Designing a minibinder against an Hsp20 family protein

The surface covered by this binder was a stretch of beta sheet and its neighbouring loops, mixing hydrophobic and charged side chains. It belonged to an Hsp20 family protein from Candidatus Bathyarchaeota archaeon.

Target sequence: MKEPEPLIDIFQNGDNIMVVAELKGFRKENIKARVEKRRLVLSANAHGRSYHKILSLPKAVVPESMRMAYKNGVVEIILKKAIEAKAIKELAG

Starting binder, 64 residues: MRRSYRAALRVFLGPEEIERKSGEIRRIESAPPLEAMRLMRRFARRNGIDVIPVSRRWLEEEEQ

The binder laid two helices on this surface and paired a short strand with one of the target's. All structures and changes in binding were computed, and none was confirmed by measurement. Each trial mutated the template, meaning the best binder so far.

The first trial combined Arg3 to Thr, Ser4 to Asp and Tyr5 to Phe, and predicted binding improved on the start. Thr3 found target Val74, and Asp4 made a backbone hydrogen bond with target Glu76. Phe5 settled against target Val20 and Glu76, which tyrosine had only grazed, perhaps because it had no hydroxyl to bury. All three were carried forward.

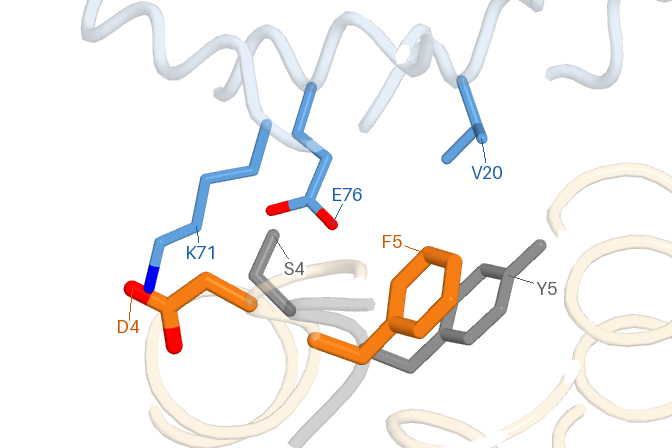
Tyr5 to Phe and Ser4 to Asp near target Val20, Lys71 and Glu76, with old side chains gray, new ones orange and target residues blue. In every panel, a dashed line is a polar contact in that particular model; the discussion ignores those that don't recur across predictions.

Benchmarked against the template, the variant with Arg2 to Gln, Ile49 to Val and Ser55 to Thr ranked lower for predicted binding. Val49 still met target Phe11, but position 55 lost target Leu7, and position 2 lost its faint contacts. The mutations were dropped.

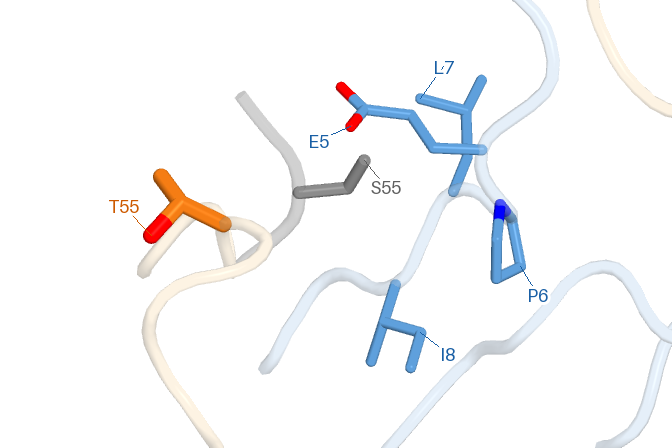
Ser55 to Thr beside target Leu7 and Ile8.

For the binder carrying Arg41 to Tyr, Ile52 to Arg and Glu63 to Gln, predicted association was strongly disfavored relative to the template. No reliable bound structure emerged to explain this. Tyrosine could not have reproduced Arg41's starting salt bridge with target Asp9, but that remained only a possible cause.

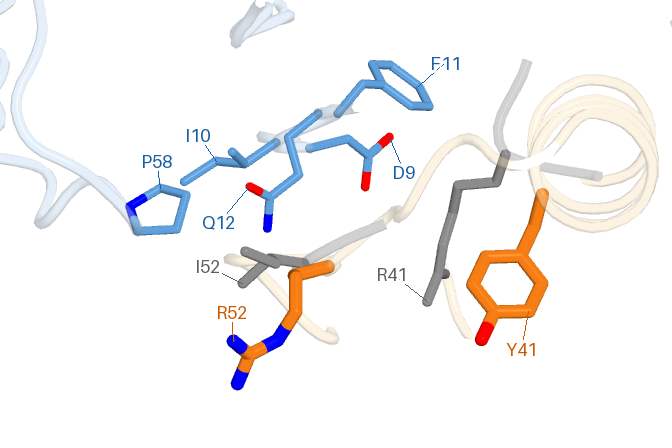
Ile52 to Arg and Arg41 to Tyr with target Asp9, Ile10 and Pro58.

Carrying Met1 to Gln and Val11 to Tyr, the binder formed a stronger modelled interaction than the template. Tyr11 kept valine's contacts with target Asn16 and Ile78 and added hydrogen bonds to target Asn13 and Arg67. A long aromatic side chain with a polar tip plausibly suited this mixed patch, whereas Gln1 merely brushed target Asn72. This became the template.

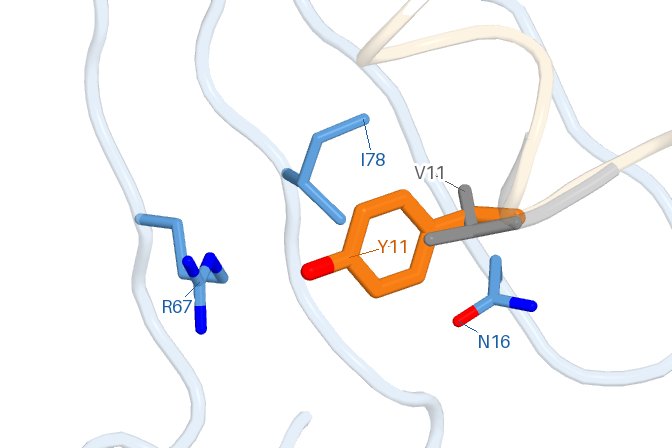
Val11 to Tyr among target Asn16, Arg67 and Ile78.

According to the prediction, Arg2 to Tyr, Asp50 to Ser and Ile52 to Phe made the binder far worse at holding the target. Tyr2 reached target Asn72, but position 50 lost a side-chain hydrogen bond to target Gln12, and position 52 left target Pro58. Binder Trp58 also lost contacts with target Ile8 and Asp9.

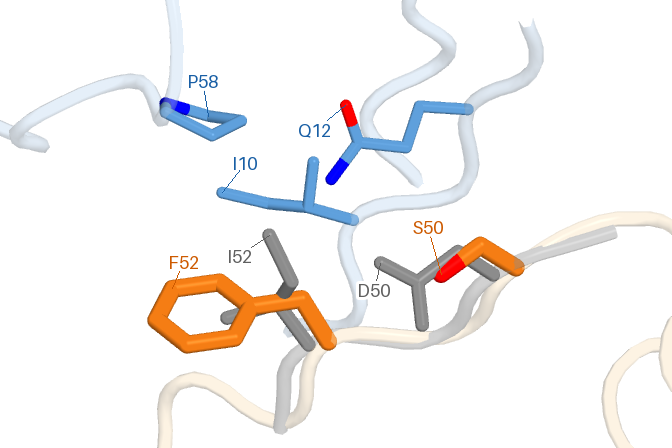
Ile52 to Phe and Asp50 to Ser with target Ile10, Gln12 and Pro58.

With Asp50 to Gln and Ile52 to Lys, computed binding was about equal to that of the template, which stayed. Gln50 preserved aspartate's contacts, while Lys52 gave up packing against target Ile10 and Pro58. Both kept the strand's backbone hydrogen bonds, which may explain the tolerance.

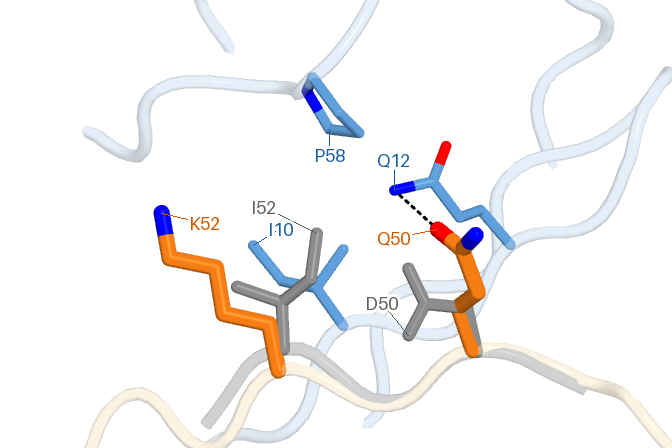
Asp50 to Gln and Ile52 to Lys with target Ile10, Gln12 and Pro58.

Set against the template, Leu34 to Glu, Ile52 to Phe and Val54 to Gln ranked about equally for predicted binding and were not kept. Glu34 still lay against target Leu7, though near the like-charged target Glu22, and Gln54 maintained the strand pairing. Phe52 reached target Pro58 this time, suggesting that its effect depended on the accompanying mutations.

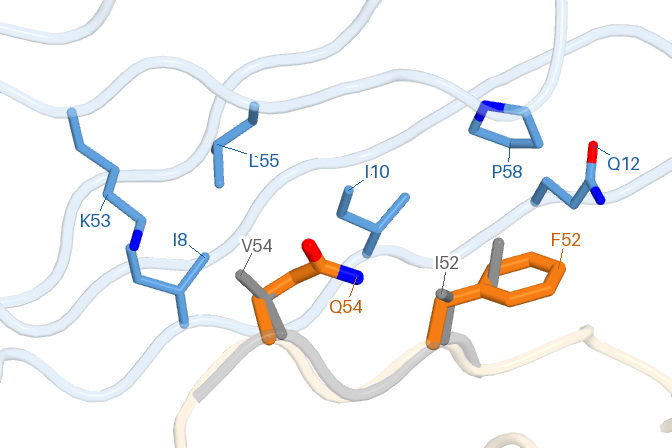
Val54 to Gln and Ile52 to Phe with target Ile8, Ile10, Leu55 and Pro58.

With Pro33 to Ala and Pro53 to Met, modelled association was less favorable than the template's. Ala33 only skimmed target Asn72, where proline had rested, and binder Tyr11 lost its bonds to target Asn13 and Arg67. Position 53 remained marginal. Removing two rigid prolines may have loosened the backbone.

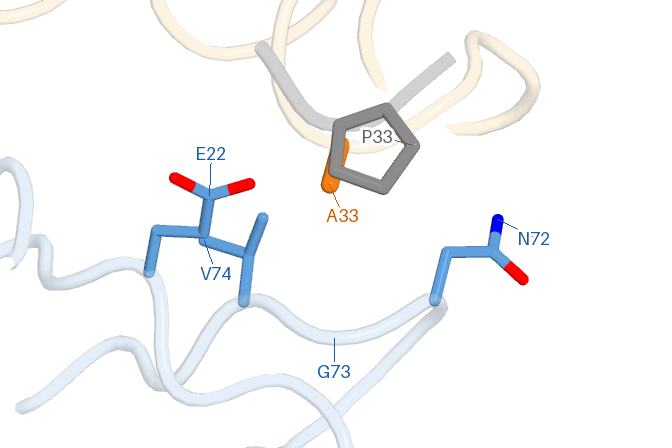
Pro33 to Ala near target Glu22, Asn72 and Val74.

Carrying Gln1 to Ile, Phe12 to Leu and Val51 to Ala, the binder formed a weaker predicted interaction than the template. Leu12 no longer reached target Phe11 and Gln12, and Ala51 lost target Asp9. The smaller side chains probably covered the sheet less completely.

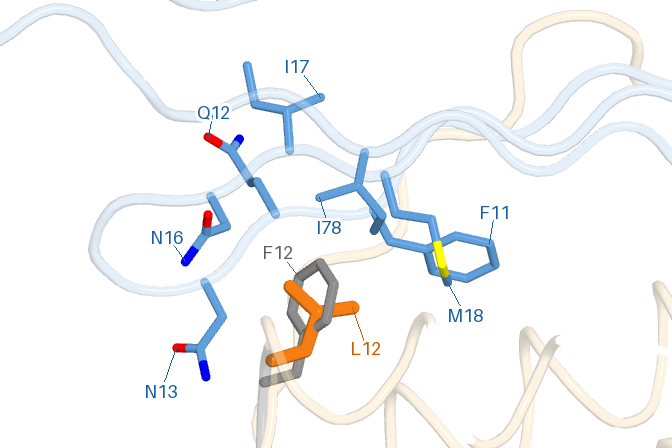
Phe12 to Leu among target Phe11, Gln12, Asn13 and Met18.

By the prediction, Phe5 to Met, Pro33 to Phe and Arg57 to Glu left the binder about as good at holding the target, so the template stood. Phe33 spread across target Leu7, Val20, Ala21, Glu22 and Val74, but binder positions 37 and 57 both lost target Leu7. Gains and losses may have cancelled.

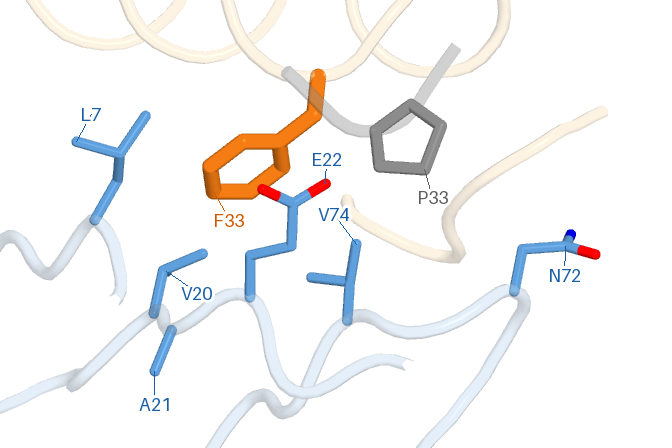
Pro33 to Phe with target Leu7, Val20, Glu22 and Val74.

The next trial joined Arg2 to Glu, Ala44 to Tyr and Trp58 to Arg, and computed binding fell below the template's. Trp58 had covered target Leu7 and Asp9 while hydrogen bonding to that aspartate and the backbone of target Ile8. Arginine only grazed target Pro4, a loss that probably outweighed Tyr44's new contact with target Met18.

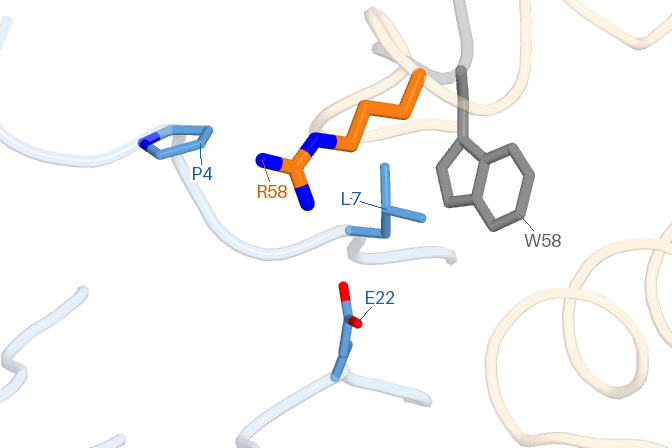
Trp58 to Arg near target Pro4, Leu7 and Glu22, with the old binder laid onto the new pose.

Compared with the template, the variant with Tyr11 to Asn and Ile49 to Trp ranked far lower for predicted binding. Trp49 stayed on target Phe11, but the short Asn11 lost target Arg67 and Ile78 and scarcely reached target Asn16. Polarity without tyrosine's reach was apparently insufficient.

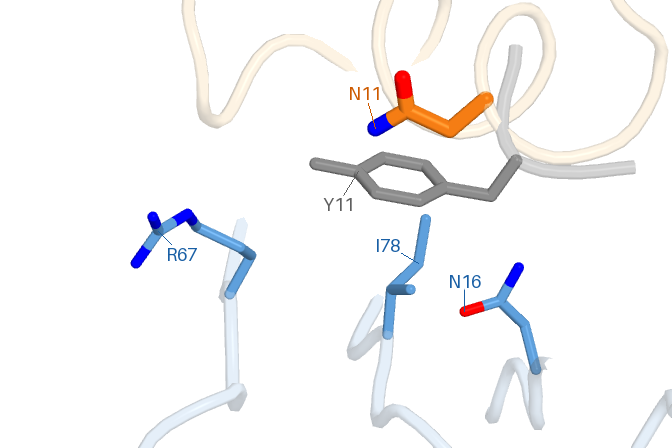
Tyr11 to Asn among target Asn16, Arg67 and Ile78.

For the binder carrying Asp4 to Lys, Ala8 to Tyr and Phe12 to Gln, computed association was disfavored relative to the template. Gln12 retained only target Asn13, while Tyr8 took over much of phenylalanine's patch. Binder Tyr11 lost its hydrogen bonds, so relocating the ring may have disturbed its neighbour.

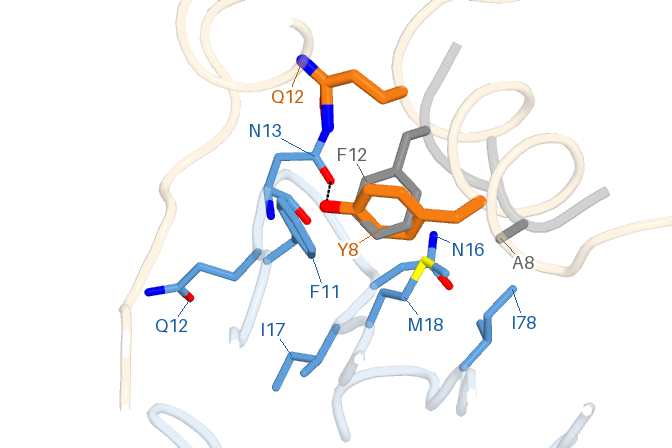
Ala8 to Tyr and Phe12 to Gln with target Phe11, Asn13, Asn16 and Met18.

Carrying Leu34 to Glu, Met40 to Leu and Asp50 to Ser, the binder formed a stronger predicted interaction and became the template. These positions kept their respective partners, target Leu7, Phe11 and Gln12, and Ser50 even lost a hydrogen bond, so local contacts did not explain the gain. Elsewhere, binder Phe5 gained target Val74 and Glu76, and binder Arg56 made a backbone hydrogen bond with target Glu5.

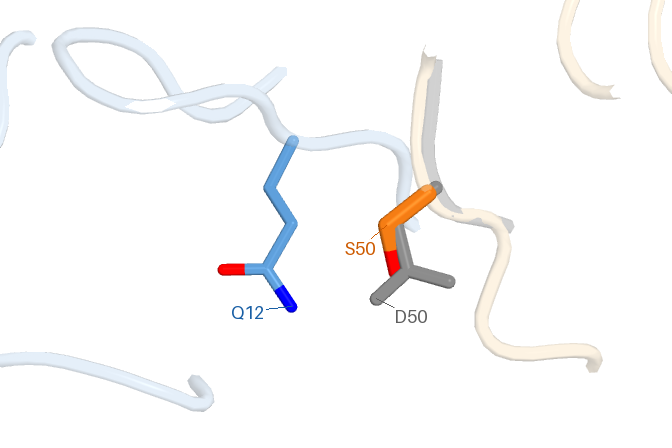
Asp50 to Ser beside target Gln12.

According to the prediction, Pro33 to Tyr, Met37 to Tyr and Trp58 to Lys made the binder far worse at holding the target. Lys58 kept none of tryptophan's contacts. Tyr37 gained a hydrogen bond to the backbone of target Leu7 but lost target Ile8, Ala21 and Glu22, perhaps fitting less readily than flexible methionine.

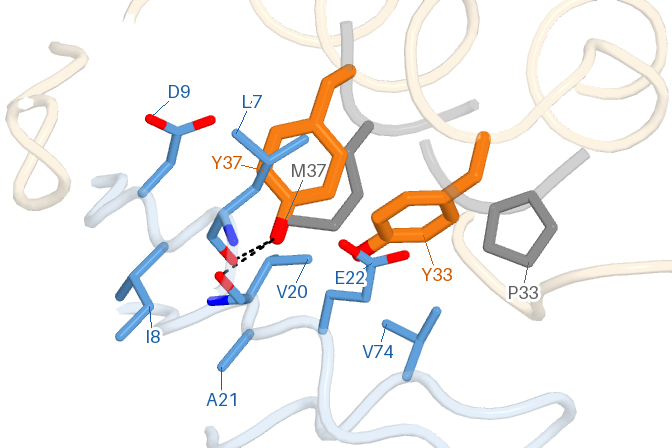
Met37 to Tyr and Pro33 to Tyr with target Leu7, Val20, Glu22 and Val74.

With Phe5 to Met and Glu34 to Asn, predicted binding was worse than the template's. Met5 lost target Val74, and the shorter Asn34 hardly reached target Leu7. Met5 had appeared earlier in a neutral trial, which hinted at position 34 without isolating it.

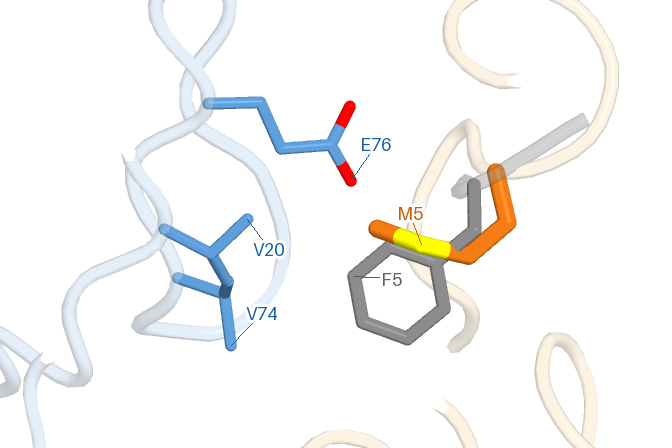
Phe5 to Met near target Val20, Val74 and Glu76.

The best design overall therefore carried Gln1, Thr3, Asp4, Phe5, Tyr11, Glu34, Leu40 and Ser50. Its predicted binding was far better than the start's, and its interface was modelled with confidence.

Final binder: QRTDFRAALRYFLGPEEIERKSGEIRRIESAPPEEAMRLLRRFARRNGISVIPVSRRWLEEEEQ

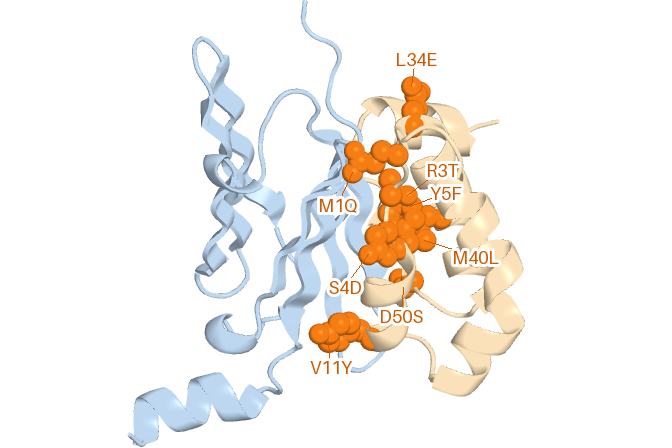
The final complex, with the target pale blue, the binder pale orange and side chains that differ from the start as orange spheres.

For this target, the predictions favored a binder whose backbone at positions 50, 52 and 54 paired with target Gln12, Ile10 and Ile8, with some freedom in those side chains. Around it they favored aromatic residues: Tyr11 reaching target Asn16, Arg67 and Ile78, Phe12 spanning target Phe11 and Met18, Trp58 over target Leu7 and Asp9, and, less certainly, Phe5 near target Val74. The preferred design also placed flexible Met37 by target Leu7 and Val20, positive Arg41 against target Asp9, and hydrophobic residues at 40, 44, 49 and 51 around target Phe11.

The predictions disfavored a short polar residue at 11, losing the ring at 12, and a basic residue at 58. Every variant replacing Arg2 or Arg41 also fared worse. Because mutations always came in groups, each of these preferences remained an inference.